The target is a nucleotidyl transferase AbiEii/AbiGii toxin family protein from Pseudomonadota; the sequence shown may be one domain of it.

Target sequence: MKIIRPYAADDYPDFFEDPDTSVIVLSARRTFWEKATALHAEAHRPAESQTPQYFSRHYYDLAMLLDTDEGNAAATDFDLLAQVAQHKTAFFRSGWASYDTAKPGSLRLMPDEARIKDLRADYRAMAPMMFDENPPSFDKLLAKIAVLQEAINR

Starting binder sequence: GASIRLIKDNDDFLLYEIEGPNFELRIFFPKNSKKAYVNERAKYKGGKLDSFFDLSRVLDDDDDQ

Here is the predicted structure of the unmutated complex.
Amino acid sequence: MKIIRPYAADDYPDFFEDPDTSVIVLSARRTFWEKATALHAEAHRPAESQTPQYFSRHYYDLAMLLDTDEGNAAATDFDLLAQVAQHKTAFFRSGWASYDTAKPGSLRLMPDEARIKDLRADYRAMAPMMFDENPPSFDKLLAKIAVLQEAINR
Amino acid sequence: GASIRLIKDNDDFLLYEIEGPNFELRIFFPKNSKKAYVNERAKYKGGKLDSFFDLSRVLDDDDDQ
Repeated sequence: MKIIRPYAADDYPDFFEDPDTSVIVLSARRTFWEKATALHAEAHRPAESQTPQYFSRHYYDLAMLLDTDEGNAAATDFDLLAQVAQHKTAFFRSGWASYDTAKPGSLRLMPDEARIKDLRADYRAMAPMMFDENPPSFDKLLAKIAVLQEAINR
Repeated sequence: GASIRLIKDNDDFLLYEIEGPNFELRIFFPKNSKKAYVNERAKYKGGKLDSFFDLSRVLDDDDDQ
């Protein structure tokens, strides 16, 4: 079976013995902002629009990246945030996503309060996919993400 | 080499595990959807990182942001 390598290599090149470490770091940093801008879009989702199934994985991924040196380094690379937000503005048809406000001072990582119950249930439904038997709770993920949001918008 | 096993098959989903030298994958196929979801555990000196990737991104699925 040959199903996997290009995707994982783009996001975690360190683990595939890529000799260009600079390229590896940038790829991980781009993933950080791709997840963060997805959360920003979700925070602006219209009330009548339903959050896609398993969307809660993006909260998990961002929270896990915050436990890594690469994620913490990415968190201050606002030029890369701007590049990712500009790309999403140009290539995605979701006018409600508000990518033009995905910048320091106005970045939304925390979901609308009204959505938290459904996102928590969605996160529980992801349990079979998890490697850890006791992953952090969704509320613990949100607590970490709230700290990040405050730091970026300060 | 990588090895593959089916670790669960029930009314709701199929779950495969793929084990390679520096990574493990769990590939999740919900039976109510054409999408698949991948959780990857990448192992490196000093730690590991668990992270999700969409198989649908390879198949040009645009319902995620």

Every structure and outcome here is computed: what each round reports is a predicted change in binding, not one measured in the laboratory.

### Round 1: Positions 26 and 37

The mutations are arginine 26 to glutamate and tyrosine 37 to tryptophan. In the parent sequence, here the starting design, the binder's Arg26 on strand 3 lies against the target's Met129 and Phe131, and its side chain hydrogen-bonds to the backbone of Met130. The binder's Tyr37, on strand 4, rests on the target's Tyr54 and Arg57.

Arginine 26 to glutamate with tyrosine 37 to tryptophan: a much worse binder, by prediction. The parent sequence stays. The model finds no dependable placement for either new side chain, so there are no new contacts to read. Glutamate reverses the charge at position 26, which may cost the arginine's interactions, but the pair does not show which mutation does the harm.

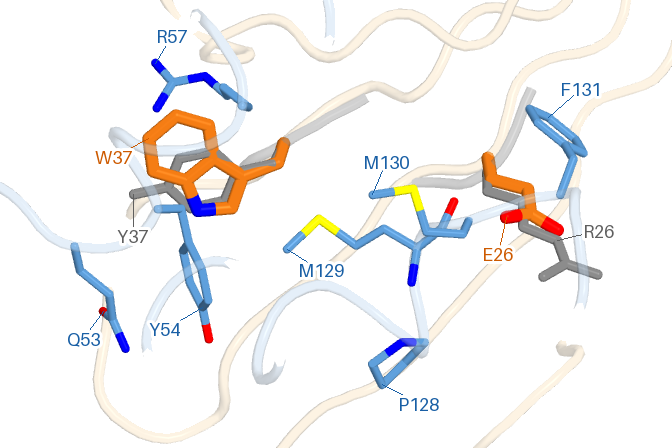
Arginine 26 to glutamate and tyrosine 37 to tryptophan, laid onto the earlier pose, with old side chains gray, new ones orange and target residues, including Tyr54, Arg57, Met129 and Phe131, blue. In every panel, a dashed line is a polar contact in that particular model; the text counts only contacts that most of the models share.

### Round 2: Positions 39 and 51

The mutations are asparagine 39 to glutamine and serine 51 to leucine. The side chain of the binder's Asn39, on strand 4, hydrogen-bonds to the backbone of the target's Met129 and touches Phe131. The binder's Ser51, on strand 5, only grazes the target's Asp61.

It is asparagine 39 to glutamine with serine 51 to leucine whose consequences are reported here: predicted binding improves greatly, and this becomes the parent sequence. Gln39 now hydrogen-bonds through its side chain to the backbone of Phe131, still resting on that ring, while Leu51 reaches Asp61 and Leu65. The pose shifts as well; the binder's Phe52 gains a backbone hydrogen bond to the target's Lys35, and Asp50 leaves Tyr60. Leucine probably helps by offering Leu65 a nonpolar partner, though the two mutations are not separated.

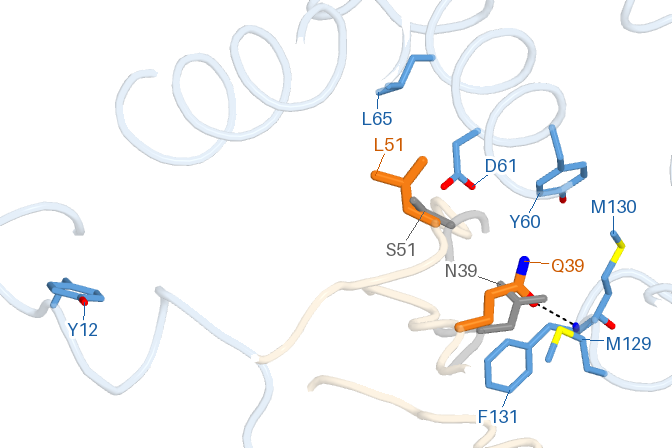
Asparagine 39 to glutamine and serine 51 to leucine, shown with the target's Asp61, Leu65, Met129 and Phe131.

### Round 3: Positions 37 and 55

The mutations are tyrosine 37 to glutamate and leucine 55 to valine. The binder's Tyr37 still lies against the target's Tyr54 and Arg57; Leu55, on helix 1, has no lasting contact with the target.

Once tyrosine 37 to glutamate and leucine 55 to valine are introduced, the binder becomes, by prediction, a far weaker binder, and the parent sequence is kept. The pose moves. Glu37 forms a salt bridge with Arg57 and touches Met129, while Val55 just reaches Ile3. The new charge pair evidently does not rescue the design, perhaps because glutamate has no aromatic ring to set against Tyr54.

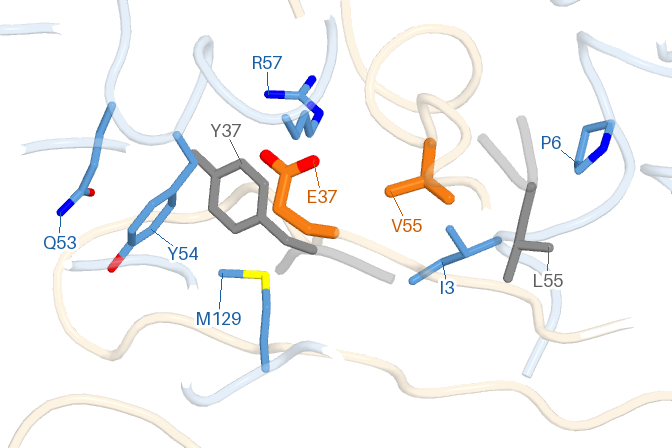
Tyrosine 37 to glutamate and leucine 55 to valine, shown with the target's Ile3, Tyr54, Arg57 and Met129.

### Round 4: Positions 51 and 53

The mutations are leucine 51 to serine and phenylalanine 53 to valine, both on strand 5. The binder's Leu51 covers the target's Asp61 and Leu65; its Phe53 sits against Pro6 and Tyr7.

Predicted affinity class for leucine 51 to serine with phenylalanine 53 to valine: compromised. The parent sequence is unchanged. In a shifted pose, Ser51 keeps only a faint touch on Asp61, Val53 meets Val23 instead, and the binder's Gln65 gains a hydrogen bond to Ser94. Serine is too small and polar to replace leucine's nonpolar contact with Leu65, a likely part of the loss, though the change at 53 may contribute.

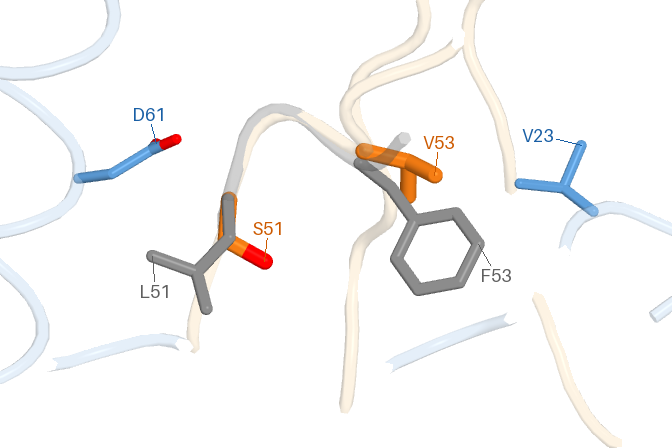
Leucine 51 to serine and phenylalanine 53 to valine, with the old binder laid onto the new pose beside the target's Val23 and Asp61.

### Round 5: Positions 9 and 28

The mutations are aspartate 9 to lysine and phenylalanine 28 to lysine. The binder's Asp9, on strand 1, has no settled contact with the target. Its Phe28, on strand 3, lies against the target's Tyr54 and Met129.

Aspartate 9 to lysine with phenylalanine 28 to lysine: a much worse binder, by prediction, so the parent sequence remains. The modelled complex is too uncertain to assign new contacts. The likelier culprit is position 28, where a charged chain replaces an aromatic one facing Tyr54 and Met129, but the charge reversal at 9 is not excluded.

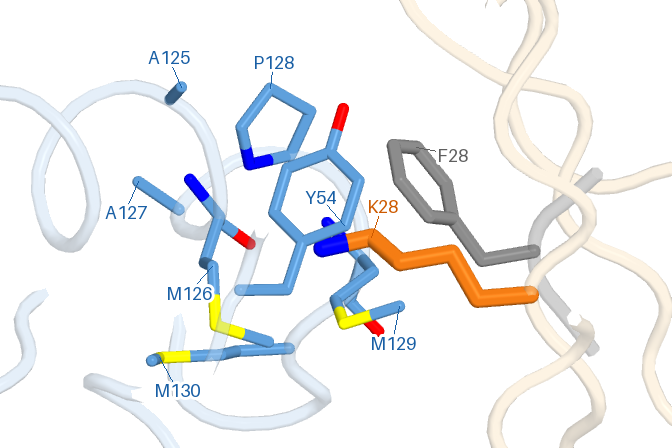
Phenylalanine 28 to lysine, laid onto the earlier pose, near the target's Tyr54, Met126 and Met129.

### Round 6: Positions 38 and 50

The mutations are valine 38 to phenylalanine and aspartate 50 to leucine. The binder's Val38, on strand 4, makes no stable target contact; its Asp50, on strand 5, touches Phe131.

It is valine 38 to phenylalanine with aspartate 50 to leucine whose consequences are reported here: predicted binding worsens greatly, and the parent sequence stands. The pose shifts, Phe38 grazes Pro6, and Leu50 still touches Phe131. These contacts do not explain so large a loss.

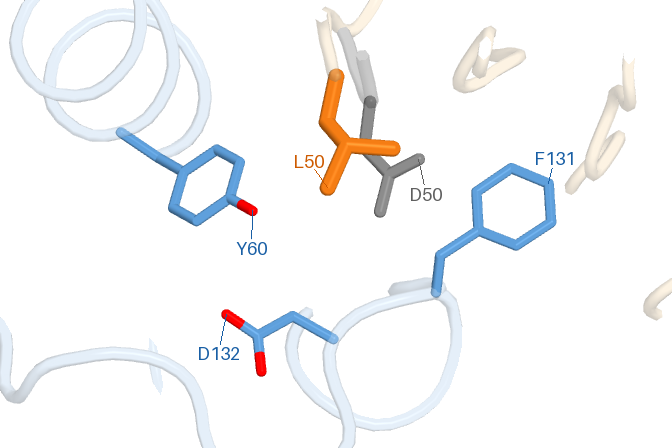
Aspartate 50 to leucine, shown with the target's Tyr60, Phe131 and Asp132.

### Round 7: Positions 17 and 41

The mutations are glutamate 17 to arginine and arginine 41 to glutamine. The binder's Glu17, on strand 2, skims the target's Phe131, and Arg41, on strand 4, lies against the same ring.

Once glutamate 17 to arginine and arginine 41 to glutamine are introduced, the binder becomes, by prediction, a far weaker binder. The parent sequence carries on. Arg17 loses its touch on the target, Gln41 stays on Phe131, and the binder's Arg26 gains a side-chain hydrogen bond to the backbone of Pro128. Glutamine lacks arginine's positive charge, which may matter with Asp132 nearby, but the pair leaves this open.

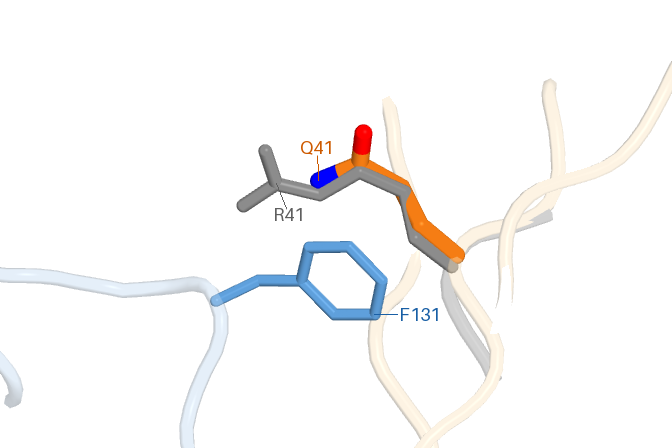
Arginine 41 to glutamine, with the old binder laid onto the new pose, beside the target's Phe131.

### Round 8: Positions 39 and 40

The mutations are glutamine 39 to aspartate and glutamate 40 to proline, neighbors on strand 4. The binder's Gln39 hydrogen-bonds through its side chain to the backbone of Phe131 and rests on that residue's ring; Glu40 skims it.

Predicted affinity class for glutamine 39 to aspartate with glutamate 40 to proline: badly compromised. The parent sequence is retained. No reliable arrangement emerges for the new residues. Aspartate is shorter than glutamine and charged, so it may not replace the lost contacts, while proline can disturb a strand; the two effects cannot be told apart.

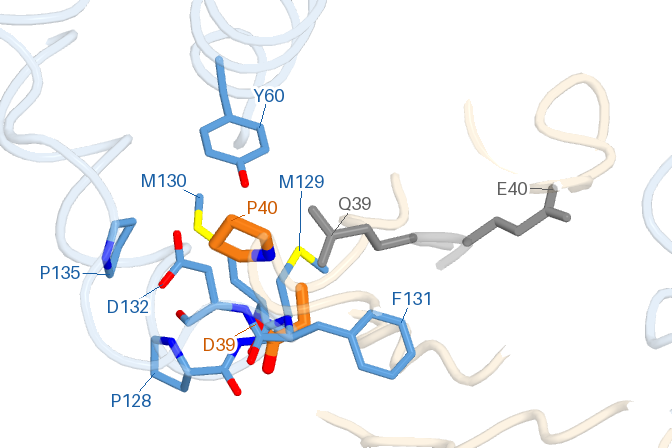
Glutamine 39 to aspartate and glutamate 40 to proline, laid onto the earlier pose, near the target's Met129, Met130 and Phe131.

### Round 9: Positions 2 and 41

The mutations are alanine 2 to methionine and, again, arginine 41 to glutamine. The binder's Ala2, in a loop, has no steady target contact; Arg41 lies against the target's Phe131.

Alanine 2 to methionine with arginine 41 to glutamine: a worse binder, by prediction, and the parent sequence does not change. The pose shifts, Met2 still finds no partner, and Gln41 keeps Phe131. Since the listed contact survives, the lost positive charge near Asp132 is again a plausible reason, not an isolated one.

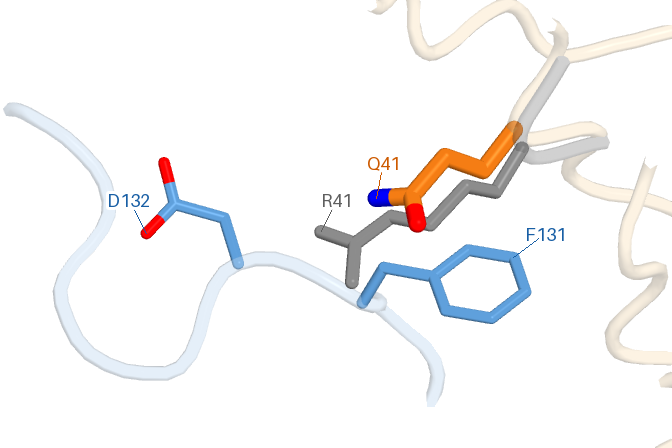
Arginine 41 to glutamine, shown with the target's Phe131 and Asp132.

### Round 10: Positions 13 and 17

The mutations are phenylalanine 13 to tyrosine and glutamate 17 to leucine, both on strand 2. The binder's Phe13 sits against the target's Pro128, and Glu17 skims Phe131.

It is phenylalanine 13 to tyrosine with glutamate 17 to leucine whose consequences are reported here: predicted binding improves, and the pair passes into the parent sequence. Tyr13 stays on Pro128, Leu17 now rests firmly on Phe131, and the binder's Arg26 adds side-chain hydrogen bonds to the backbone of Pro128 and Met129. A nonpolar leucine suits the Phe131 ring better than a charged glutamate, which probably helps; the share due to Tyr13 is unknown.

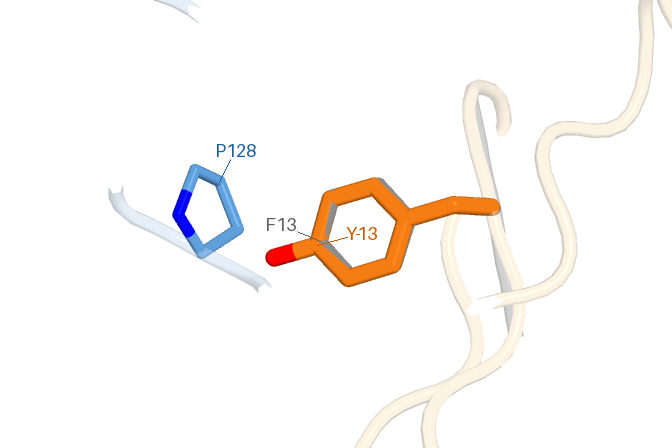
Phenylalanine 13 to tyrosine, with the old binder laid onto the new pose, beside the target's Pro128.

### Round 11: Positions 37 and 54

The mutations are tyrosine 37 to tryptophan and aspartate 54 to glutamate. The binder's Tyr37 contacts the target's Tyr54, Arg57 and Met129; its Asp54, on strand 5, forms a salt bridge with Arg57.

Once tyrosine 37 to tryptophan and aspartate 54 to glutamate are introduced, the binder becomes, by prediction, a weaker binder. The parent sequence holds its place. Trp37 keeps all three contacts, and Glu54 keeps the salt bridge while adding a backbone hydrogen bond to Tyr12. The pose shifts, bringing the binder's Leu14 to Met1, and Tyr16 and Phe29 to Ile4. Nothing in these contacts accounts for the loss.

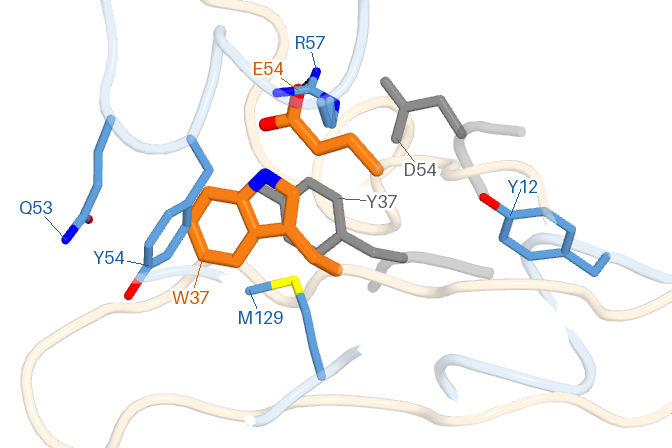
Tyrosine 37 to tryptophan and aspartate 54 to glutamate, shown with the target's Tyr12, Tyr54, Arg57 and Met129.

### Round 12: Positions 42 and 55

The mutations are alanine 42 to isoleucine and leucine 55 to threonine. The binder's Ala42, on strand 4, touches the target's Ile24; Leu55 has no lasting contact.

Predicted affinity class for alanine 42 to isoleucine with leucine 55 to threonine: compromised. The parent sequence persists. The pose shifts and Ile42 loses the target, as Glu40, Leu49 and Leu51 of the binder all leave Ile24. Thr55 grazes Ile4, and the binder's Lys35 comes near the like-charged Arg57. Isoleucine may simply be too bulky where alanine fits against Ile24.

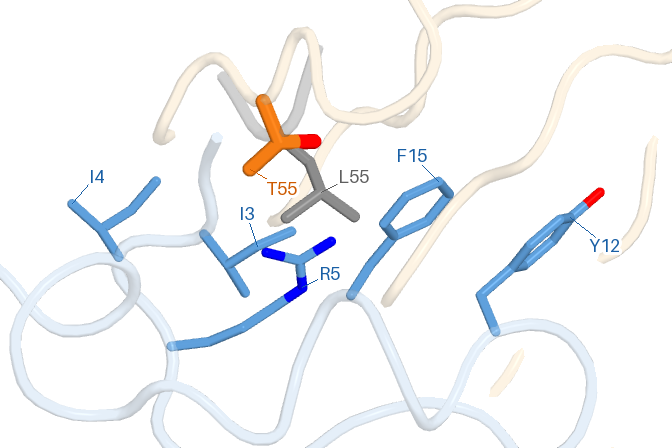
Leucine 55 to threonine, shown with the target's Ile3, Ile4 and Tyr12.

### Round 13: Positions 40 and 55

The mutations are glutamate 40 to serine and leucine 55 to threonine. The binder's Glu40 now hydrogen-bonds to the target's Ser22 and touches Ile24; Leu55 remains without a steady partner.

Glutamate 40 to serine with leucine 55 to threonine: no real change in binding, by prediction, and the parent sequence is kept. In a shifted pose, Ser40 touches Phe16, Thr55 grazes Tyr7, and the binder's Tyr16 reaches Met1. Leu49 and Leu51 leave Ile24, and Asp54 loses its salt bridge with Arg57. The contacts do not show what offsets these losses.

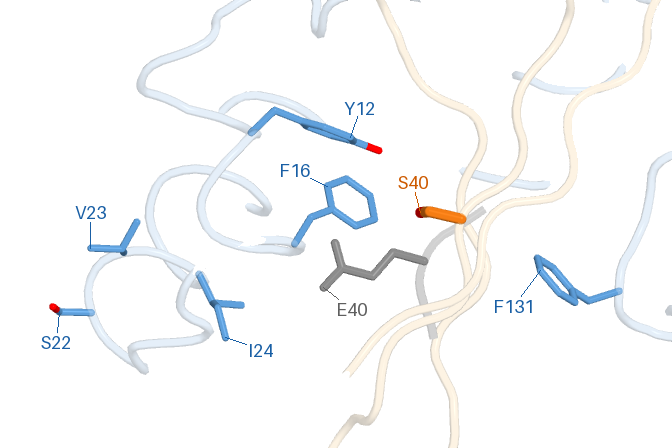
Glutamate 40 to serine, shown with the target's Phe16, Ser22, Ile24 and Phe131.

### Round 14: Positions 35 and 40

The mutations are lysine 35 to aspartate and glutamate 40 to valine. The binder's Lys35, in a loop, has no settled target contact; Glu40 bonds to Ser22 and touches Ile24.

It is lysine 35 to aspartate with glutamate 40 to valine whose consequences are reported here: predicted binding worsens, and the parent sequence remains. Asp35 still finds no partner and Val40 only skims Phe131. As the pose shifts, the binder's Tyr13 trades Pro128 for Met129, Arg26 loses its bond to Pro128, and Leu49 leaves Ile24. Valine, unlike glutamate or serine, has no polar side chain, which may count against it, but the charge reversal at 35 is equally open to blame.

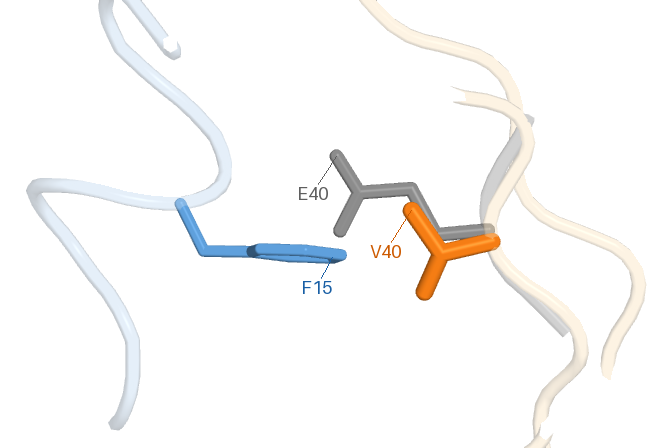
Glutamate 40 to valine, with the old binder laid onto the new pose, beside the target's Phe15.

### Round 15: Positions 40 and 54

The mutations are glutamate 40 to leucine and aspartate 54 to glutamate. The binder's Glu40 has its Ser22 and Ile24 contacts, and Asp54 its salt bridge with Arg57.

Once glutamate 40 to leucine and aspartate 54 to glutamate are introduced, the binder becomes, by prediction, a far weaker binder, and the parent sequence survives. The pose shifts. Leu40 merely skims Phe131, while Glu54 preserves the salt bridge. The binder's Leu49 leaves Ile24 and Met64, and Leu51 leaves Ile24. A nonpolar side chain again seems a poor substitute at 40, though position 54 changes too.

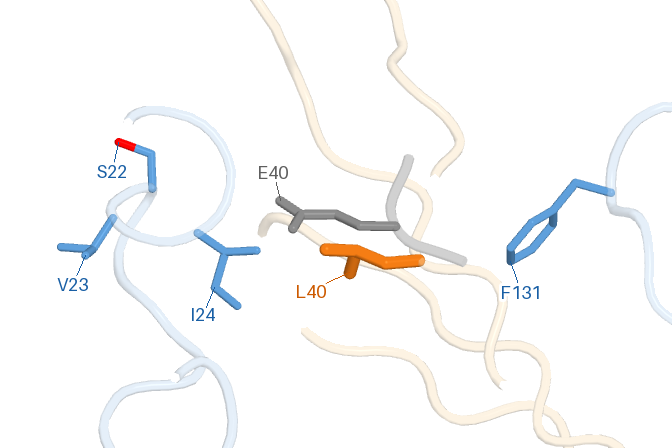
Glutamate 40 to leucine, shown with the target's Ser22, Val23, Ile24 and Phe131.

### Round 16: Positions 50 and 52

The mutations are aspartate 50 to valine and phenylalanine 52 to lysine, both on strand 5. The binder's Asp50 touches the target's Phe131. Its Phe52 lies among Arg57, Tyr60, Asp61, Met126 and Met129, with backbone hydrogen bonds to Lys35 and Asp61.

Predicted affinity class for aspartate 50 to valine with phenylalanine 52 to lysine: badly compromised. The parent sequence is not replaced. The model cannot place the new side chains with any assurance. Lysine brings a positive charge and no ring to a site lined by Tyr60, two methionines and the like-charged Arg57, a probable reason, though valine 50 may add to the damage.

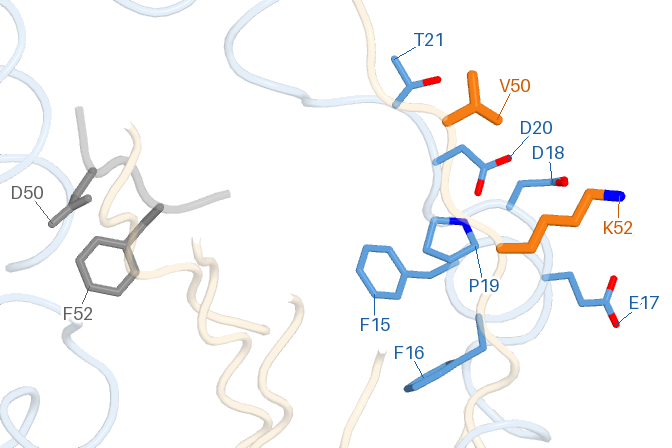
Aspartate 50 to valine and phenylalanine 52 to lysine, laid onto the earlier pose, near the target's Phe15, Phe16 and Asp18.

### The final design

The best design overall is the parent sequence set in round 10. It carries Tyr13, Leu17, Gln39 and Leu51, and is predicted to bind far better than the starting design.

Final binder sequence: GASIRLIKDNDDYLLYLIEGPNFELRIFFPKNSKKAYVQERAKYKGGKLDLFFDLSRVLDDDDDQ

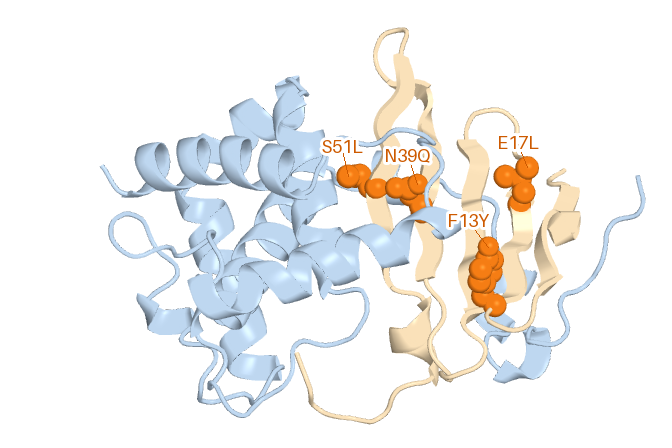
The whole final complex, with the target pale blue, the binder pale orange and the side chains that differ from the start as orange spheres.

### What this target wants from a binder

The predictions favor an aromatic, nonpolar center. The binder's Phe28, Tyr37 and Phe52 gather around the target's Tyr54, Arg57, Tyr60, Met126 and Met129. Lysine at 28 or 52, and glutamate at 37, each appear in a pair that fares far worse. Tryptophan at 37 also sits in two losing pairs, even where its contacts persist, so tyrosine is the safer choice.

Along the target's stretch from Pro128 to Phe131, the predictions favor side chains that reach the backbone: Arg26 and Gln39. Leucine at 17 suits the Phe131 ring, and leucine at 51 suits Leu65; both arrive in improving pairs, and returning 51 to serine accompanies a loss. Arginine is best kept at 41, since glutamine is in a losing pair both times.

Toward Ile24, a small alanine at 42 looks preferable to isoleucine. Position 40 seems to accept glutamate or serine but not valine, leucine or proline. Aspartate is the prudent choice at 50 and 54, although the contacts do not say why.

What to avoid, then, is charge in place of the central aromatic rings, reversed charge at 26, nonpolar side chains at 40 and added bulk at 42. Because every round changes two residues, these remain leanings of the predictions, not proven rules for single positions.